Scientist: A cysteine sits between a glycine and a proline in one loop of this binding site. The target is a NifU N-terminal domain-containing protein of the NIF FeS cluster assembly system, from Pseudomonadota, and the binder is a nanobody.

Target sequence: MFSMGYSLEVQQRFHSPQRVGEFAAGTPGLVTGEAEDRTLNVWVRVQVQVVGTVIRSVRYRVFGCPHMLAAAGWVAEALQGRESHTMRELDVHEMREILDAPVEKLGKLLVLEDALQACWQAHFVSAQAQKGS

Starting nanobody: QVQLVESGGGLVQPGGSLRLSCAASGSGYFFAALGWYRQAPGEQRESVASMDEDGYTYYADSVKGRFTISRDNAKNTVALQMNSLKPEDTAVYYCHALAYRGLDQFHYWGQGTQVTVSS

Predicted complex (target, then binder):
């Protein structure tokens, strides 16, 4: 089957989003990244549970268009079970490639990348504090 | 509560035209995307056309150049102008909304309206 509307990746994730939500307060190993752009009408929050150096589980919430919901869902899936440094390595190029997203959505995808970078910074700071103690 | 009310379906000869309309209502909801999907008997539901709040539009390849989506964001209505209709366009057409109340996201579907293209 062929569709020129939303790509298959966007359609699947838009209609059946997985991992939407948040972790309970006090969840061990949790880092949170949040970003928004009011001009683009986008807000994203990503929560990552890290155990050791491995991403155990990911939850997210998005206010935005179908591409943003699909992008966040893909990111959450892609991070599951990966090394924590993957948080800094997923970028807008990968998101656009996987989703076949139009260039007009680049600015919105950068907001998601910013949320991931915030997750990484929070994790990095936490990991450095543990080493120095 | 969100309601999606569809209209405009019917029977038409090949080459004819139909216009579908959908009114979305729901106090306190923001409609981030409104669009149309269709499902023929024995087939999976497929995307036909969609428009998000930025005005970005999507069309399935099979309908490009023949169908035009339009949206009135102030009234939360979406319409699908269907021209040069073919028998393979026969399906139940569903209005779909991506909506938010606060930060909570929801997917809403209309009850469907039958479009039949037959000579």
């Amino acid at each position: 089957m062929f569709s020129m509307g939303y790509s298959l990746e966007v359609q699947q994730r838009f209609h059946s989003p997985q991992r939407v939500g948040e972790f309970a307060a006090g969840t061990p190993g949790l880092v949170t990244g949040e970003a928004e752009d009011r001009t683009l009408n986008v807000w994203v929050r990503v929560q990552v549970q890290v155990v050791g150096t491995v991403i155990r589980s990911v939850r997210y919430r998005v206010f935005g268009c179908p591409h943003m919901l699909a992008a966040a869902g893909w990111v959450a899936e892609a991070l599951q079970g990966r090394e924590s440094h993957t948080m800094r390595e997923l970028d807008v190029h990968e998101m656009r490639e996987i989703l076949d997203a139009p260039v007009e959505k680049l600015g919105k995808l950068l907001v998601l990348e910013d949320a991931l970078q915030a997750c990484w910074q929070a994790h990095f700071v936490s990991a450095q504090a543990q080493k120095g103690s | 509560q969100v309601q999606l009310v569809e209209s405009g379906g019917g029977l038409v000869q090949p080459g004819g035209s139909l216009r579908l309309s959908c009114a979305a209502s729901g106090s306190g909801y923001f409609f981030a995307a409104l669009g149309w999907y269709r499902q023929a008997p024995g087939e999976q539901r497929e995307s036909v056309a969609s428009m998000d709040e930025d005005g970005y539009t999507y069309y399935a390849d099979s309908v490009k150049g023949r169908f035009t989506i339009s949206r009135d964001n102030a009234k939360n209505t979406v319409a699908l102008q269907m021209n040069s209709l073919k028998p393979e366009d026969t399906a139940v057409y569903y209005c779909h909304a991506l909506a938010y109340r606060g930060l909570d996201q929801f997917h809403y579907w209309g009850q469907g309206t039958q479009v039949t293209v037959s000579s």

How should I read the results?

Colleague: Every structure and binding effect here is computed, not measured. Numbering runs sequentially along each chain, without an antibody scheme. Each round is compared with the incumbent, the best design so far.

Scientist: What does L98K+L103F do in CDR3?

Colleague: It is expected to reduce affinity sharply. Binder L98 lies against target F14 and P66, and L103 against target W43. The variant has no reliable pose, but a charge on the greasy F14 patch is a plausible cause.

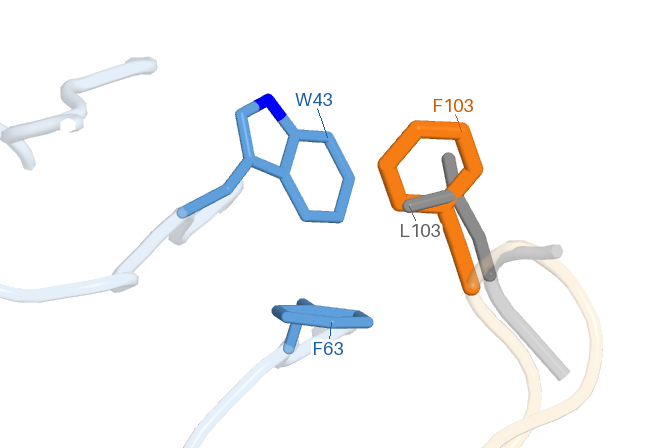
L103F laid onto the incumbent's pose near target W43 and F63, with the old side chain gray, the new one orange and target residues blue. These views use one predicted model apiece and draw its polar contacts as dashes; the discussion ignores those that don't recur across predictions.

Scientist: And Y58R+Y100K?

Colleague: A large predicted loss, with no dependable pose. In CDR2, Y58 covers target G5 and Y6. In CDR3, Y100 rests on target F63 and G64 and hydrogen-bonds to the G64 backbone. Flexible cations probably substitute poorly for those rings.

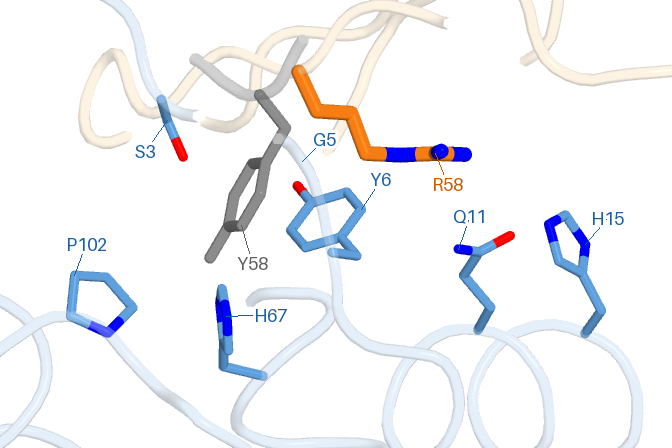
Y58R near target G5, Y6 and H67.

Scientist: What about S50L+Y59F, both in CDR2?

Colleague: Computed binding is essentially unchanged, so the starting design stays. Leucine settles against target Y6, which serine only grazes, while position 59 loses its faint touch on target M4. The added packing brings no evident net benefit.

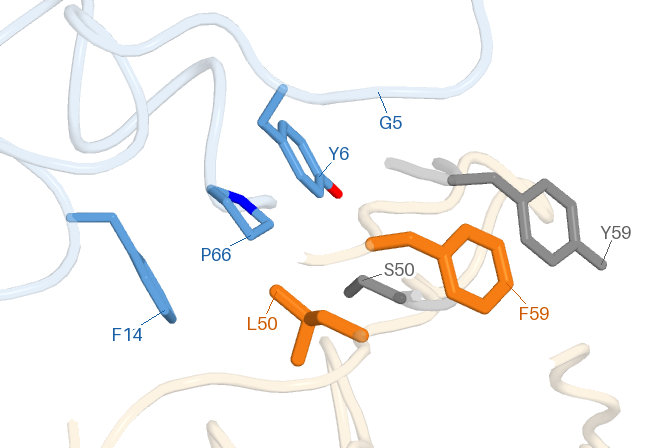
S50L+Y59F with target G5, Y6, F14 and P66.

Scientist: How does Y58I+L98I fare?

Colleague: The predicted effect is negative. I58 still covers target G5 and Y6, but I98 keeps F14 without reaching P66, and binder H96 loses F14. Isoleucine branches closer to the backbone than leucine, which may suit position 98 less well.

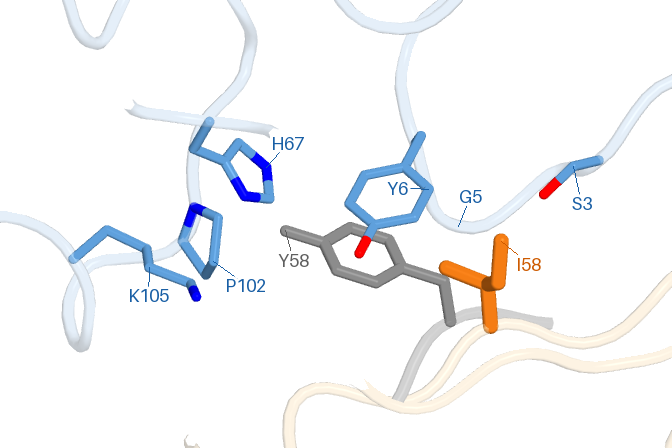
Y58I beside target G5 and Y6.

Scientist: And D52F+Y100R?

Colleague: That is predicted to destabilize the complex severely, and its pose is uncertain. It removes both the Y100 ring and the salt bridge from D52, in CDR2, to target K105. Either could matter.

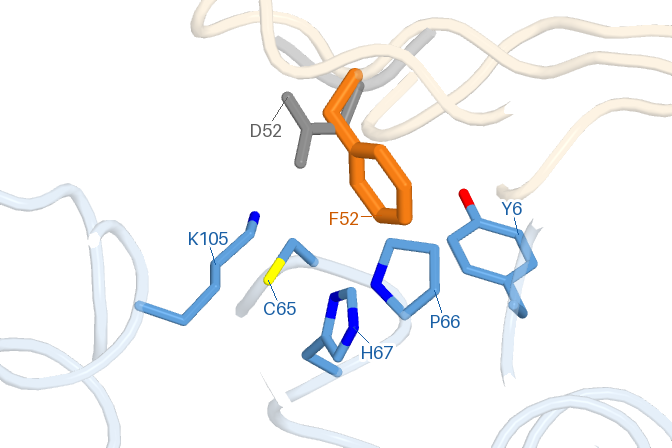
D52F placed on the incumbent's pose near target P66, H67 and K105.

Scientist: What happens with D52A+D54A?

Colleague: Computed binding goes down steeply, and no trustworthy pose emerges. Both CDR2 aspartates pair with target K105, and D54 also with K108. Alanines cannot balance those lysines, though this doesn't tell us which acid matters more.

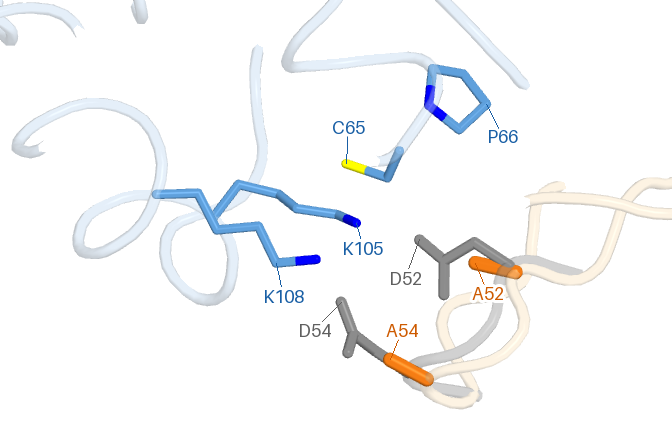
D52A+D54A overlaid on the incumbent's pose beside target K105 and K108.

Scientist: What about E53P+Y58M?

Colleague: The predicted effect is neutral, and the incumbent stands. Proline gives up the salt bridge from E53, in CDR2, to target K108, and binder D54 loses its bridge to K105. Methionine still covers target G5 and Y6. Those two bridges look dispensable, unless methionine compensates.

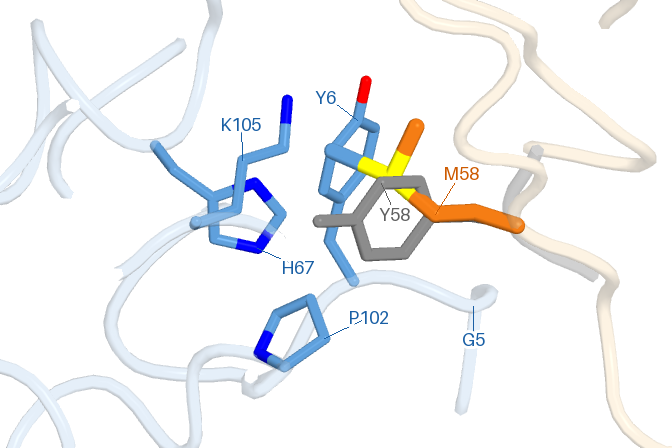
Y58M next to target G5 and Y6.

Scientist: And Y59H+Y100R?

Colleague: A predicted loss. H59 makes no lasting contact. R100 still leans on target F63 but loses the packing and hydrogen bond at G64. Binder L98 also leaves target P66, and Q105 leaves L69, although D52 gains a hydrogen bond to target Y6. I infer that tyrosine helps seat CDR3.

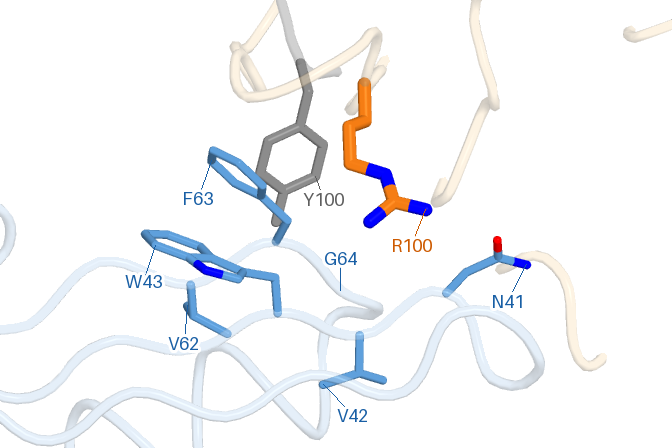
Y100R near target F63 and G64.

Scientist: What does A33I+Y58N give?

Colleague: It is expected to reduce affinity, with no reliable pose to inspect. A33, in CDR1, sits against target P66, where isoleucine may fit awkwardly. Asparagine offers target G5 and Y6 less nonpolar surface than tyrosine does.

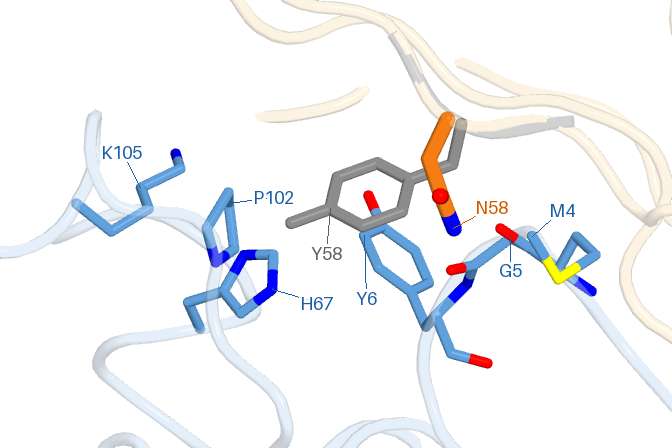
Y58N superimposed on the incumbent's pose near target G5 and Y6.

Scientist: And F30W+D52N?

Colleague: The predicted effect is strongly negative, and the pose is unresolved. F30, in CDR1, lies against target F63, where tryptophan may be too bulky. Asparagine keeps the shape of D52 but lacks the charge that pairs with target K105.

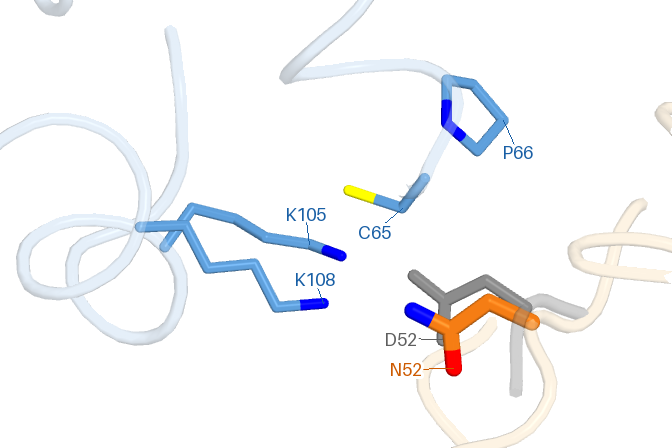
D52N set on the incumbent's pose near target K105 and K108.

Scientist: How about L98R+L103I?

Colleague: Computed binding goes down sharply, without a credible pose. Isoleucine is a modest change beside target W43, so I suspect the arginine. As in round one, a cation replaces the leucine facing target F14 and P66.

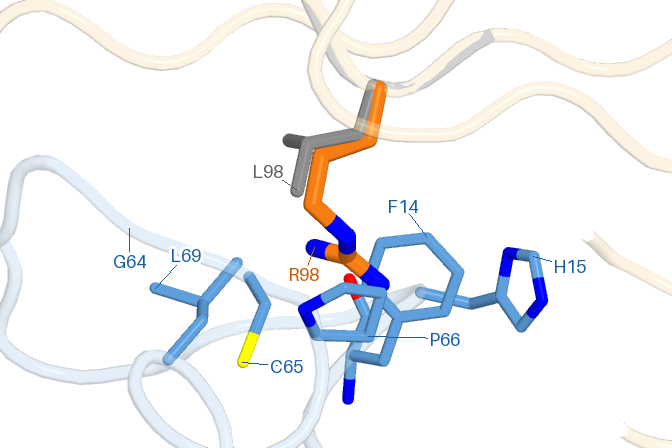
L98R laid onto the incumbent's pose near target F14, P66 and L69.

Scientist: What about D54T+L103R?

Colleague: It is expected to enhance affinity and becomes the incumbent. R103 keeps the packing on target W43 and adds a salt bridge to E36 and a backbone hydrogen bond with R61, despite the like charge of target R38 nearby. Binder F30 also picks up target N41. T54 only brushes the two lysines, so arginine probably supplies the benefit, though neither replacement is tested alone.

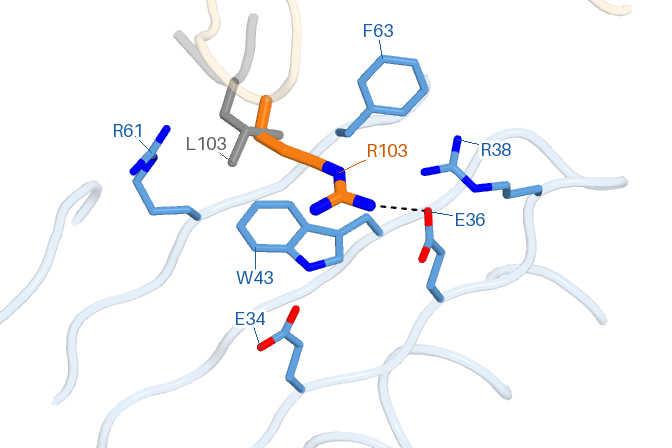
L103R among target E36, R38, W43 and R61.

Scientist: And A32Y+D104E on that background?

Colleague: A predicted gain, and both are carried forward. In CDR1, A32 scarcely reaches the target's cysteine loop. Tyrosine lies across F63, G64 and C65 and hydrogen-bonds to K108 and the N41 backbone. Binder L98 gains target L69, while F30 loses N41 and Y56, in CDR2, loses G5. In CDR3, E104 gives up the aspartate's salt bridge to target R61, so the tyrosine is the likelier contributor.

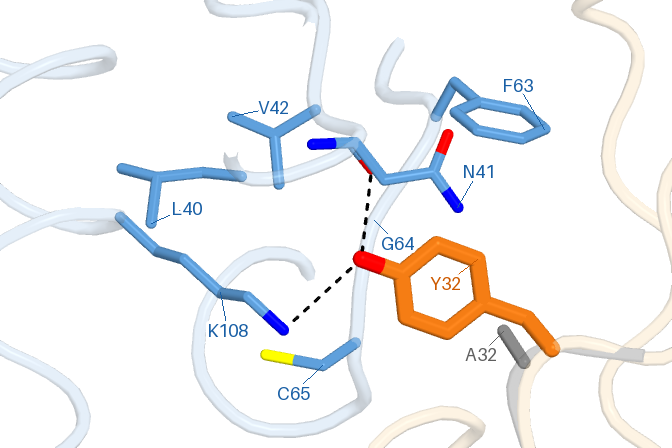
A32Y with target N41, F63, G64, C65 and K108.

Scientist: What does R103E+Q105R do?

Colleague: It is predicted to destabilize the complex greatly, leaving no dependable pose. Glutamate would face target E36 with a like charge where arginine forms a salt bridge. Binder Q105, in CDR3, rests on target L69, an unpromising neighbour for a cation.

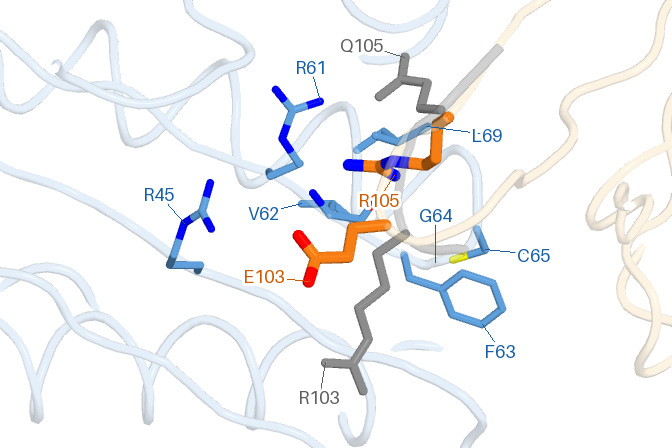
R103E+Q105R overlaid on the incumbent's pose near target R61, F63 and L69.

Scientist: And Y32P+A33T?

Colleague: Another large predicted loss, with the pose in doubt. Proline cannot reproduce the tyrosine's reach over the cysteine loop or its hydrogen bonds, and it may distort CDR1. Threonine brings a polar, branched side chain toward target P66.

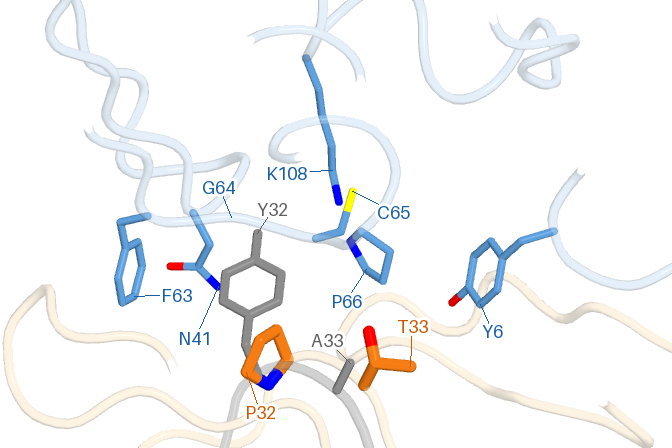
Y32P+A33T near target N41, F63, C65 and P66.

Scientist: How does A33L+Y58F fare?

Colleague: Computed binding goes up, making this the incumbent. L33 keeps target P66 and extends to F14, while binder L98 lets go of P66. F58 covers target G5 and Y6, where the incumbent's tyrosine holds only Y6, and binder Y56 regains a hydrogen bond to the G5 backbone. The credit can't be divided, but leucine may fit position 33 better than isoleucine or threonine because it branches farther out.

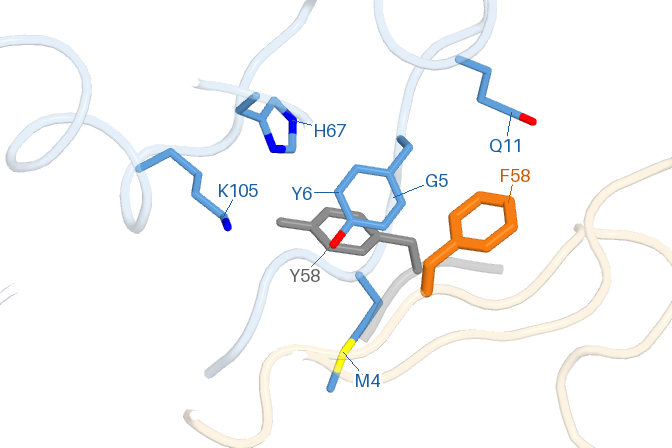
Y58F beside target G5 and Y6.

Scientist: Which design is best overall?

Colleague: That one, carrying A32Y+A33L+D54T+Y58F+L103R+D104E. Its modelled interface is confident, and its predicted gain over the start is large.

Final nanobody: QVQLVESGGGLVQPGGSLRLSCAASGSGYFFYLLGWYRQAPGEQRESVASMDETGYTFYADSVKGRFTISRDNAKNTVALQMNSLKPEDTAVYYCHALAYRGREQFHYWGQGTQVTVSS

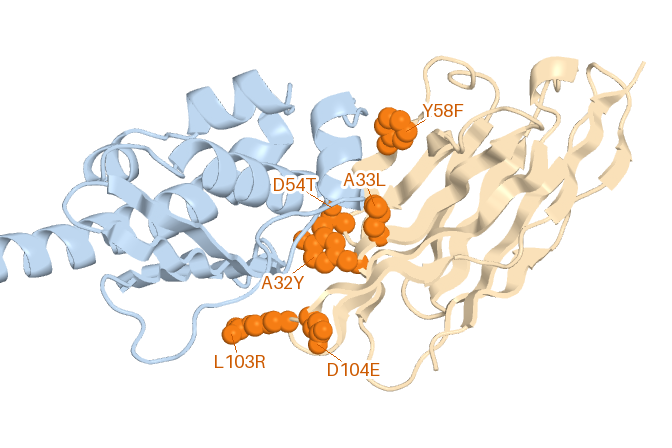
The whole final complex, with the target pale blue, the binder pale orange and side chains that differ from the start as orange spheres.

Scientist: So what does this target want from a binder?

Colleague: The predictions favor aromatics at binder positions 30, 32 and 100 around target F63, with tyrosines at the last two supplying hydrogen bonds. They favor leucines at 33 and 98 on the patch formed by target F14, P66 and L69, and a largely nonpolar side chain at 58 over G5 and Y6. Binder Y37 on target H15, Y56 beside P102 and K105, and H96 and H107 on F14 also carry the interface, though none is varied.

For charge, the predictions favor aspartate at binder 52 for target K105 and arginine at 103 for E36 and W43. The salt bridges from binder 53, 54 and 104 appear expendable. Avoid cations at 98 or 100, an acid at 103, proline at 32, branching near the backbone at 33 or 98, and loss of the charge at 52. Since every replacement comes paired with another, each of these preferences is an inference.